Side-chain changes in an antibody Fv designed against TusB

An aspartate on a helix, next to an exposed strand edge, marks this site on the sulfurtransferase complex subunit TusB from Marinobacter. All structures and binding outcomes described here are computed predictions, not measurements.

Target sequence: MTSLHTLHILNKTPGHPRSAACMEALRPGDALLLTENAVLALATSGCRGINIPVYALMPDVKARGLEQNAGEAALVSYPDMVDLTARAQHIISW

Starting Fv: VH: QVQLVQSGAEVKKPGSSVKVSCKASGGSFRYSTISWVRQAPGQGLEWMGGIKPFVGRLNYAQKFQGRVTITADESTSTAYMELSSLRSEDTAVYYCARRSDTGYEYYRGYVWGQGTMVTVSS VL: QSVLTQPPSVSGAPGQRVTISCTGGNSYIGDENDVHWYQQLPGAAPKLLIYGNSNRASGVPDRFSGSQSGTSASLAITGLQADDEADYYCQSVNDDLFLSFFGGGTQLTVL

The two are predicted to dock like this:
């Protein structure tokens, strides 16, 4: 539970082809970090049913007024994001 | 609903250590920020430090740096605070407090334990 | 000595409005810090009233309000009730530094 295989960092909108590719690449032991416009997925059903940890960068959530939409996603600061990347064996930026 | 239950009151001698536990029930322990705050008799609240289990971040107030150790055990949903080299001035009620770091619970999941009285006297 | 300054006490009659200030300079109150407010009844643990400068916690009546301007934050209580008699604390939180400070506390007396 404390180890992290791959941290997937996504900054594309939910409708973008790379967002779909990212979602299909998720495996048990991975985590998903939503940044920039990818946090818009919190306002949709796009993150529902994801069975791995989902994080959202708090500055990007705040900038888009999505604090009340974040649901089960864990809200992280920039230093928290740095700590997550340090824990991951692999990082994929989408 | 989130509840925090702390370990019982302790009487300690100067120079010893105390370790206070804080067990969480309800909500996600991993996706939270656990803080430790103390209050000496008749005095105000004093932040001692905190831990975020999900990213492994922790920090301490400078006043307690070197004497305080904060840990978390996710398997038991329990946070710990250990204060060493105790002095009479460390006599206080020690509180744990939990903030949920998930968006849905972020605004509703900020709760405090009942407090643990630690008395340091010879 | 707290880095956040609160008045040691304030008082008001039932039905009146009171305001509790919290000042800390740019280092502790400003764009990079959030201010939270807590009520502590005698013999009890603190209870969150206001978070993120101005947002009421769940179950807190709208007669409690928080604001922040410049290097100062303020808690306002309107329609003062006897049950509001308590100690009130501000807290400055910097999530990036993972660091926080409490004000010295304000004892509110009703009547």
């Amino acid at each position: 539970m404390t180890s992290l295989h791959t941290l997937h960092i996504l900054n594309k909108t939910p409708g973008h082809p790379r967002s779909a590719a990212c979602m299909e690449a998720l495996r048990p032991g991975d985590a998903l970090l939503l940044t920039e416009n990818a946090v818009l997925a919190l306002a949709t059903s796009g993150c529902r049913g994801i069975n791995i940890p989902v994080y959202a960068l708090m500055p990007d959530v705040k900038a888009r007024g999505l604090e009340q939409n974040a649901g089960e996603a864990a809200l992280v600061s920039y230093p928290d994001m740095v700590d997550l990347t340090a824990r991951a064996q692999h990082i994929i930026s989408w | 609903q989130v509840q925090l239950v702390q370990s019982g009151a302790e009487v300690k001698k100067p120079g010893s250590s105390v370790k206070v536990s804080c067990k969480a029930s309800g909500g996600s322990f991993r996706y939270s920020t656990i803080s430790w705050v103390r209050q000496a008799p008749g005095q105000g609240l004093e932040w001692m430090g905190g831990i975020k289990p999900f990213v492994g971040r922790l920090n301490y107030a400078q006043k307690f740096q070197g004497r305080v150790t904060i840990t978390a055990d996710e398997s038991t949903s329990t946070a710990y605070m250990e204060l060493s080299s105790l002095r009479s001035e460390d006599t206080a009620v020690y509180y744990c407090a939990r903030r949920s770091d998930t968006g849905y619970e972020y605004y509703r999941g900020y709760v405090w334990g009942q407090g643990t009285m630690v008395t340091v006297s010879s | 000595q707290s880095v956040l300054t609160q008045p040691p006490s304030v008082s008001g009659a039932p039905g009146q409005r009171v305001t509790i200030s919290c000042t800390g300079g740019n280092s502790y109150i400003g764009d990079e810090n959030d201010v939270h407010w807590y009520q502590q009844l005698p013999g009890a643990a603190p209870k969150l009233l206001i978070y993120g400068n101005s947002n009421r916690a769940s179950g807190v009546p709208d007669r409690f309000s928080g604001s922040q301007s410049g290097t100062s934050a303020s808690l306002a209580i309107t329609g003062l009730q006897a049950d509001d008699e308590a100690d009130y604390y501000c807290q400055s939180v910097n999530d990036d530094l993972f660091l926080s400070f409490f004000g010295g506390g304000t004892q509110l007396t009703v009547l």

Numbering is sequential along each chain, rather than by an antibody scheme. In the starting model, that aspartate, target Asp80, forms salt bridges with heavy-chain Lys52 and Arg57 of CDR-H2. Heavy-chain Tyr31 and Phe54 lie against target Tyr55 and Ala74, while the CDR-H3 backbone hydrogen-bonds to target Gly71, Ala73 and Leu75. Light-chain Asp96 rests on target Pro79.

Trial 1. The CDR-H3 change heavy-chain D101N is predicted to strengthen binding. Asparagine keeps the backbone hydrogen bond with target Leu75 and adds a side-chain bond to the same residue's backbone, although heavy-chain Phe54 loses its packing on target Ala74 and Val76. A neutral side chain probably suits the carbonyls of a strand edge better than a carboxylate does. The change is carried forward.

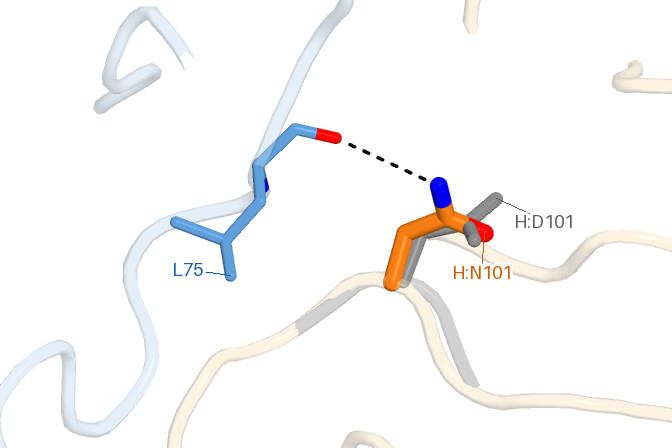
Heavy-chain D101N beside target Leu75, with the old side chain in gray, the new one in orange and the target in blue. These views use one predicted model apiece and draw its polar contacts as dashes; the text follows the consensus of the predictions, so the two can differ.

Trial 2. With heavy-chain V55H in CDR-H2, the modelled Fv appears to bind less tightly than the best design so far. Valine packs against target Asp80 and Leu84. Histidine gives up Leu84, hydrogen-bonds to Asp80 and reaches target Asp83 and Arg87, while heavy-chain Arg57 loses its salt bridge to Asp83. The larger ring may gain its contacts at its neighbor's expense. Valine stays.

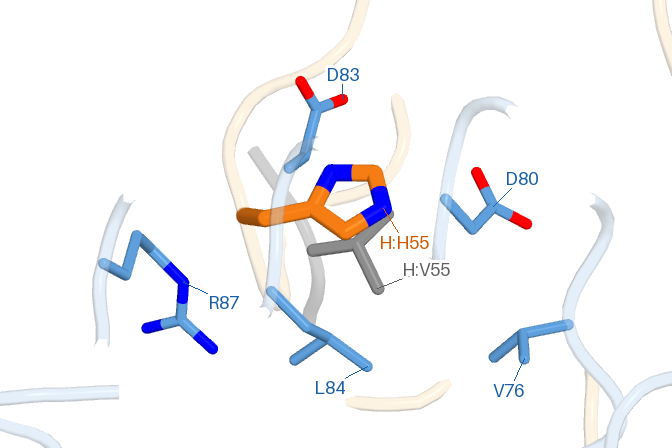
Heavy-chain V55H with target Val76, Asp80, Asp83, Leu84 and Arg87.

Trial 3. The predicted outcome of heavy-chain F54P, in CDR-H2, is a loss of binding. Phenylalanine lies against target Tyr55 and hydrogen-bonds through its backbone to target Arg87, whereas proline only grazes both. Proline's short reach and constrained backbone, which lacks an amide hydrogen, could each contribute. The change is dropped.

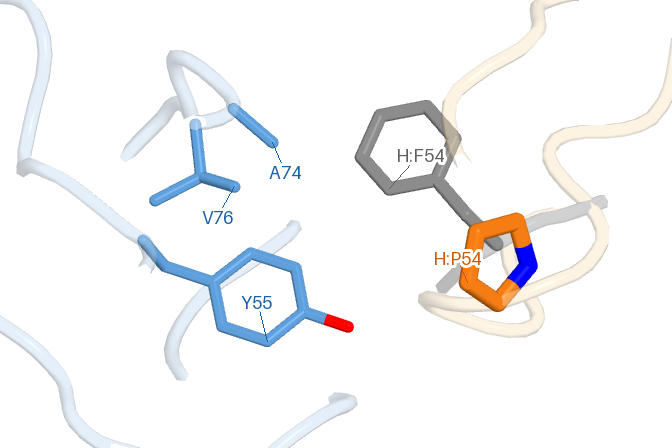
Heavy-chain F54P with target Tyr55, Ala74 and Val76.

Trial 4. At the same position, heavy-chain F54L is predicted to weaken binding greatly. No reliable complex emerges, so the fate of the contacts with target Tyr55 and Arg87 is unknown. Leucine is still hydrophobic, and the contacts do not explain so large a loss in this background. Phenylalanine stays.

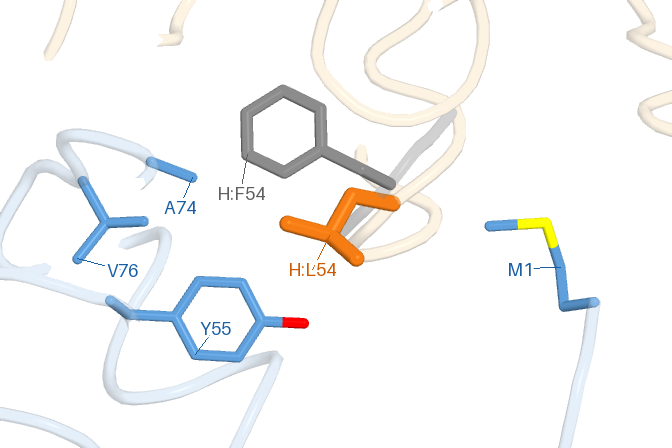
Heavy-chain F54L with target Met1, Tyr55, Ala74 and Val76.

Trial 5. With heavy-chain Y31F + G103F, the Fv is expected to bind far less tightly, and its placement becomes uncertain. Beforehand, Tyr31 in CDR-H1 covers target Tyr55 and Ala74, and Gly103 in CDR-H3 pairs with the backbone of target Gly71 and Ala73. A ring in place of glycine could obstruct that close approach, though this trial alone cannot separate the changes. Neither is kept.

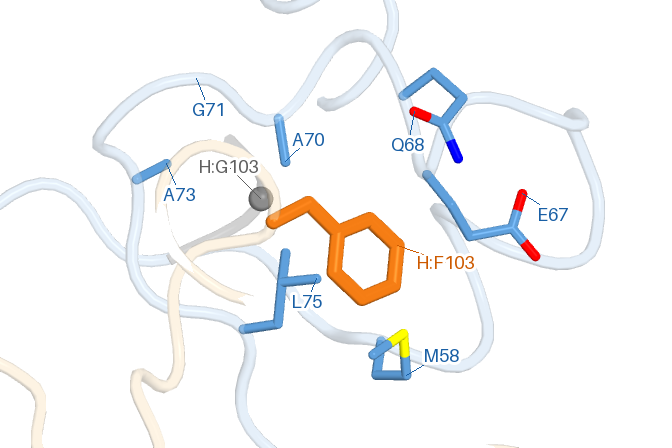
Heavy-chain G103F with nearby target residues, including Met58, Gly71, Ala73 and Leu75.

Trial 6. The computed outcome of heavy-chain K52S + G103I is a large loss of binding, with no dependable model of the complex. Serine cannot reproduce the lysine's salt bridge to target Asp80, and isoleucine puts a branched side chain where glycine meets target Gly71 and Ala73. Either could be responsible, and both are discarded.

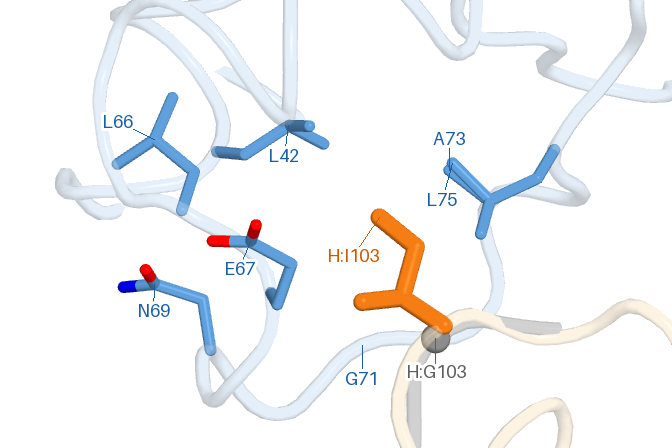
Heavy-chain G103I with nearby target residues, including Glu67, Gly71, Ala73 and Leu75.

Trial 7. The CDR-H1 change heavy-chain Y31F, made alone, leaves predicted binding about as it is. Phenylalanine keeps the packing on target Tyr55 and Ala74 and also touches target Pro53. The hydroxyl thus seems dispensable, which points to G103F as the damaging change in trial 5. The best design so far retains tyrosine.

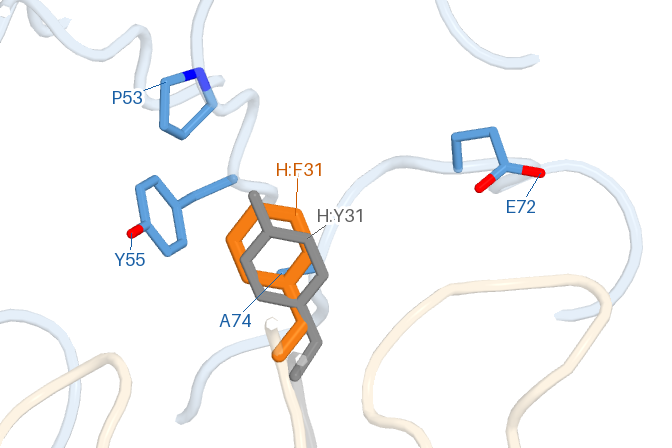
Heavy-chain Y31F with target Pro53, Tyr55, Glu72 and Ala74.

Trial 8. With heavy-chain F54L + N101L, the modelled Fv appears to bind about as tightly. Leu54 packs against target Tyr55 but lacks the backbone bond to target Arg87. Leu101 keeps the backbone pairing with target Leu75 and loses the side-chain bond. Since F54L alone fares much worse, N101L seems to compensate, in a way the contacts do not reveal. The pair is not adopted.

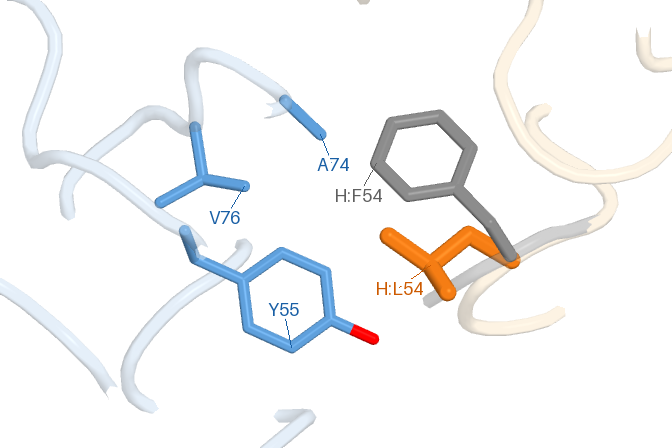
Heavy-chain F54L, from the paired change, with target Tyr55, Ala74 and Val76.

Trial 9. The predicted outcome of heavy-chain K52R, in CDR-H2, is essentially unchanged binding. Arginine preserves the salt bridge to target Asp80 and adds packing against it. The positive charge seems to matter more than which side chain carries it. Lysine stays.

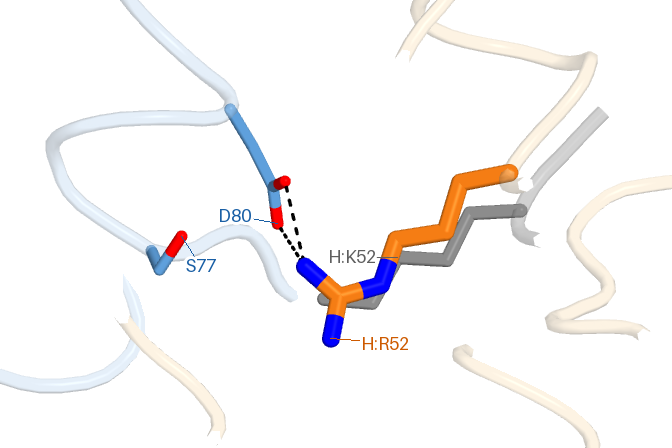
Heavy-chain K52R with target Ser77 and Asp80.

Trial 10. The CDR-H2 change heavy-chain P53L is predicted to strengthen binding. Neither residue makes a lasting contact with the target, but the neighbors shift. Heavy-chain Phe54 gains packing on target Val76 and Asp80, and heavy-chain Val55 takes over from Arg57 in packing on target Asp83. Replacing proline may let the loop settle more closely against the helix. The change is carried forward.

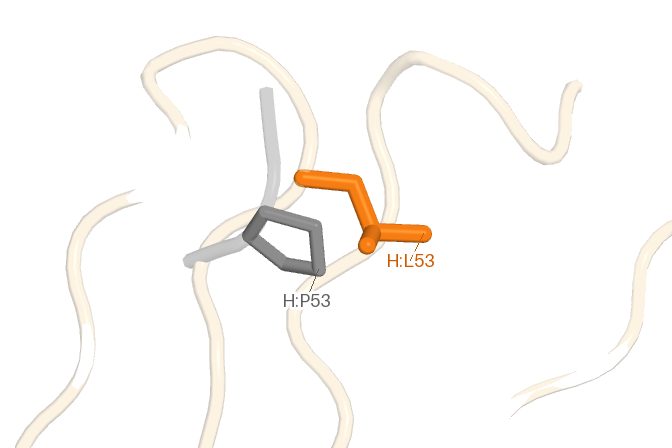
Heavy-chain P53L, with no target residue near enough to be drawn.

Trial 11. With heavy-chain Y31S + G103S, the Fv is expected to bind far less tightly. Ser31 loses the ring's contacts with target Tyr55 and Ala74. Ser103 trades the backbone pairing with target Gly71 and Ala73 for packing and a hydrogen bond at target Glu67, and CDR-H2 loses some packing on the helix. Even a small side chain may displace CDR-H3, but the missing ring could matter too. Both changes are dropped.

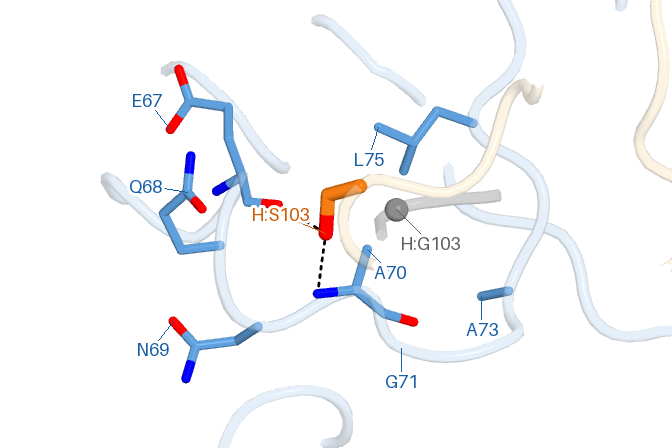
Heavy-chain G103S with nearby target residues, including Glu67, Gly71 and Ala73.

Trial 12. The computed outcome of heavy-chain Y31F + Y107R is improved binding. Phe31 again adds target Pro53 to its contacts. In CDR-H3, Tyr107 lies against target Met58 and Glu67, whereas Arg107 has no persistent partner. Heavy-chain Arg57 also shifts its packing from target Pro79 to Asp83. The neutral result of Y31F in an earlier background suggests a role for arginine or for the combination, but the contacts offer no clear mechanism. Both changes are carried forward.

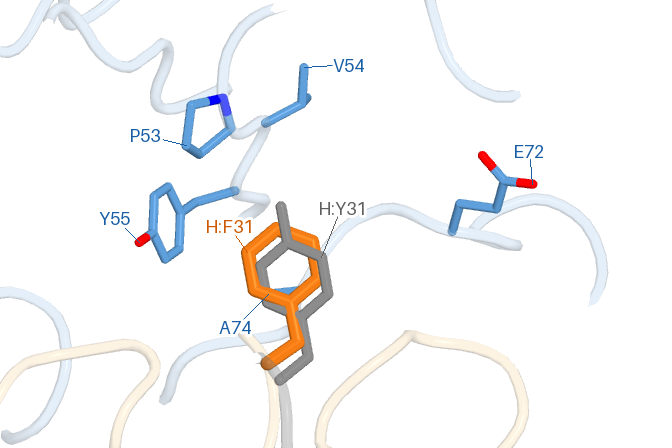
Heavy-chain Y31F with target Pro53, Val54, Tyr55, Glu72 and Ala74.

Trial 13. In CDR-H2 and CDR-H3, heavy-chain G56K + N101G is predicted to weaken binding greatly, leaving no reliable complex. Beforehand, Gly56 only brushes target Met1 and Arg87, and Asn101 pairs with the backbone of target Leu75. Lysine might be repelled by Arg87, or glycine might leave CDR-H3 too flexible to pair well. The effects cannot be separated, and neither change is kept.

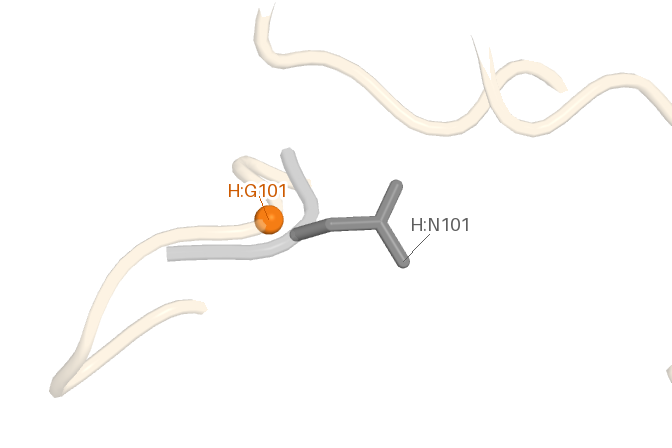
Heavy-chain N101G, with no target residue near enough to be drawn.

Trial 14. With heavy-chain K52T + Y106Q, the Fv is expected to bind far less tightly and cannot be placed with confidence. The pair removes the charge facing target Asp80 and the CDR-H3 ring covering target Met58 and Leu75. Polar glutamine is plausibly a poor match for that hydrophobic patch. As in trial 6, the cost of losing lysine is not isolated. Both changes are discarded.

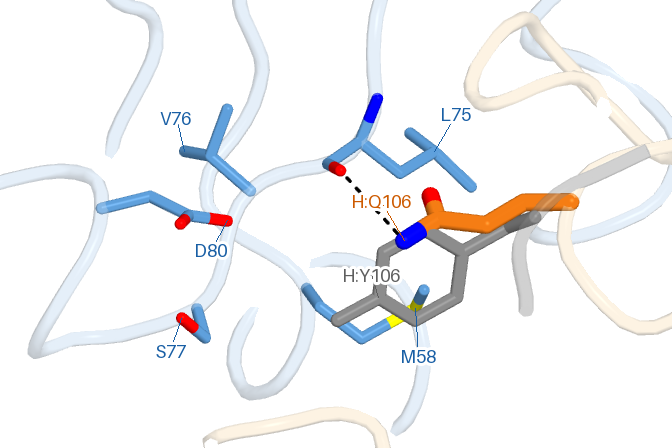
Heavy-chain Y106Q with target Met58, Leu75, Val76, Ser77 and Asp80.

Trial 15. The predicted outcome of heavy-chain F31R + T102Y is a large loss of binding. Arg31 forms a salt bridge with target Glu72 but abandons target Pro53, Tyr55 and Ala74. In CDR-H3, Tyr102 loses threonine's packing on Glu72 and only skims target Gly71, Ala73 and Ala74. The new charge pair apparently cannot repay the packing lost across the two positions. Neither change is kept.

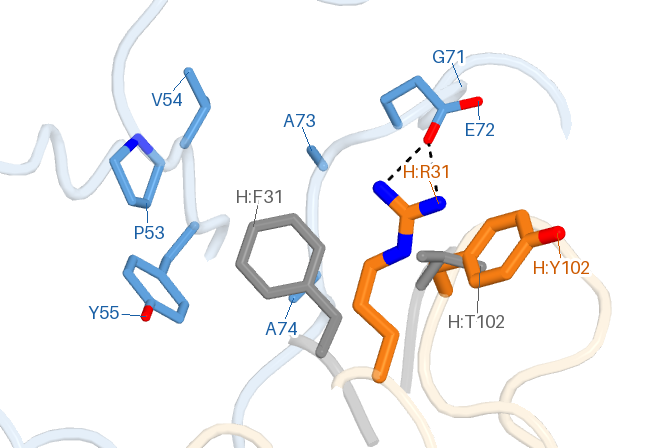
Heavy-chain F31R + T102Y with nearby target residues, including Pro53, Tyr55, Glu72 and Ala74.

Trial 16. In CDR-H2 and CDR-H3, heavy-chain F54Y + E105G is predicted to strengthen binding. Tyr54 retains phenylalanine's current contacts, a backbone bond to target Tyr55 and packing on target Val76 and Asp80, and adds a hydrogen bond to Asp80. Position 105 has no stable target contact before or after. Nearby, heavy-chain Thr102 gains packing on target Ala73, and heavy-chain Tyr104 loses its backbone bond with target Gly71. The new hydroxyl is a plausible cause, but so is removing an acidic side chain from the loop. Both changes are carried forward.

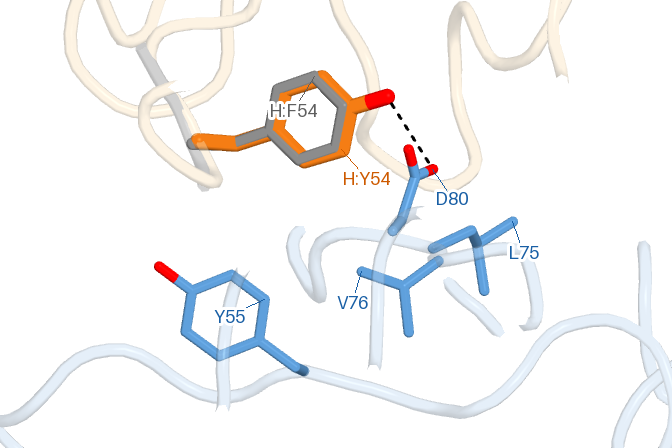
Heavy-chain F54Y with target Tyr55, Leu75, Val76 and Asp80.

Trial 17. With heavy-chain R107Y + light-chain L97R, the modelled Fv appears to bind less tightly. The restored tyrosine touches target Glu67 where arginine has no steady partner, and light-chain position 97, in CDR-L3, makes no lasting contact as either residue. The result agrees with trial 12 in favoring heavy-chain Arg107, but the light-chain change may contribute and the contacts do not explain the loss. The pair is dropped.

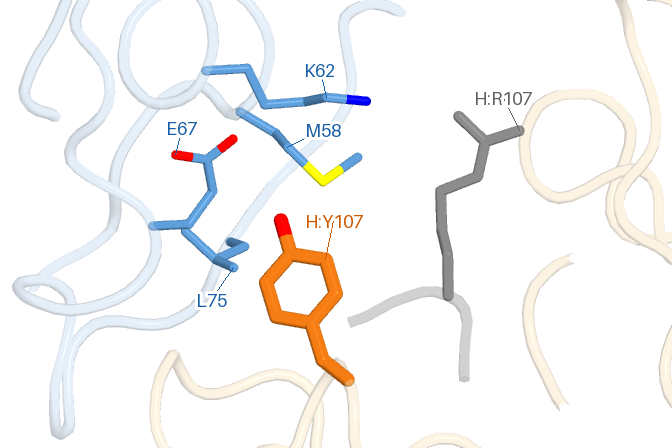
Heavy-chain R107Y, with the old binder laid onto the new pose, beside target Met58, Lys62, Glu67 and Leu75.

Trial 18. The computed outcome of heavy-chain Y54I + T102S is a large loss of binding. Ile54 makes backbone bonds to target Tyr55 and Arg87 but loses the ring's packing on target Val76 and Asp80, along with the hydrogen bond to Asp80. Ser102 keeps contact with target Glu72 and loses target Ala73. Both smaller side chains cover less of the surface, so either may contribute. Neither is kept.

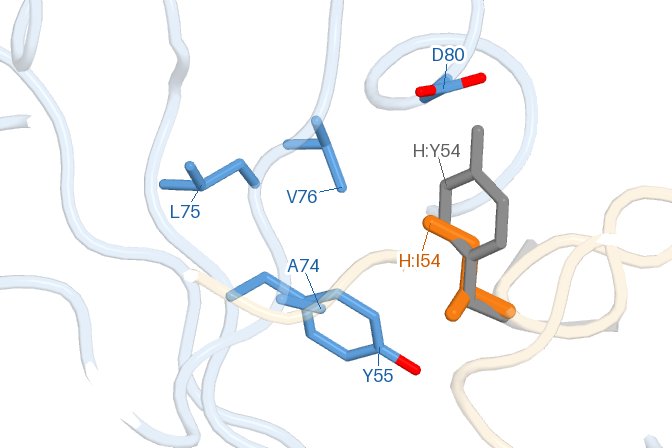
Heavy-chain Y54I with target Tyr55, Ala74, Leu75, Val76 and Asp80.

The best design overall comes from trial 16 and carries heavy-chain Y31F + P53L + F54Y + D101N + E105G + Y107R. It is predicted to bind far better than the starting Fv, and its interface is modelled with confidence.

Final Fv: VH: QVQLVQSGAEVKKPGSSVKVSCKASGGSFRFSTISWVRQAPGQGLEWMGGIKLYVGRLNYAQKFQGRVTITADESTSTAYMELSSLRSEDTAVYYCARRSNTGYGYRRGYVWGQGTMVTVSS VL: QSVLTQPPSVSGAPGQRVTISCTGGNSYIGDENDVHWYQQLPGAAPKLLIYGNSNRASGVPDRFSGSQSGTSASLAITGLQADDEADYYCQSVNDDLFLSFFGGGTQLTVL

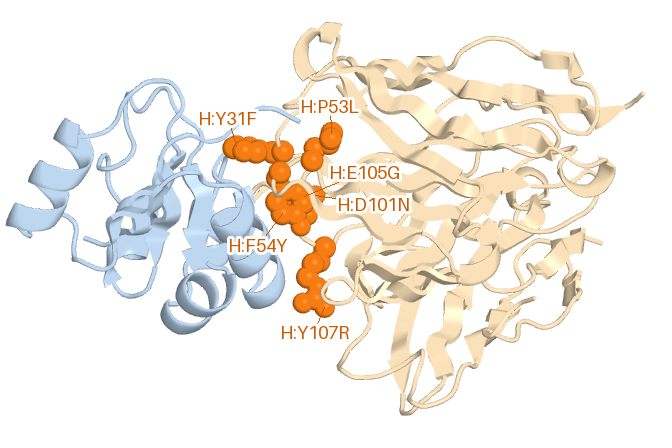
The whole final complex, with the target in pale blue, the binder in pale orange and the side chains that differ from the start as orange spheres.

The predictions favor a binder that engages both the acidic helix and the adjacent strands, mainly through the heavy chain. At the helix, they favor lysine or arginine at heavy-chain position 52 facing target Asp80, and a compact valine at 55 that leaves heavy-chain Arg57 free to pair with target Asp83. Heavy-chain position 54 does best with an aromatic ring, and tyrosine can also hydrogen-bond to Asp80; leucine is tolerated there only alongside N101L. Leucine is preferred to proline at heavy-chain position 53, apparently through its effect on the loop.

Along the strands, the predictions favor an aromatic residue at heavy-chain position 31 over target Tyr55 and Ala74, and a CDR-H3 whose backbone pairs with target Gly71, Ala73 and Leu75. That loop does best with neutral Asn101, Thr102 and Gly103, with Tyr106 covering target Met58 and Leu75. Heavy-chain Gly105 and Arg107 accompany gains without steady contacts of their own. The heavy-chain changes to avoid are adding a side chain at 103, removing the charge at 52, and giving up the ring at 31, 54 or 106, although most of that evidence comes from paired changes.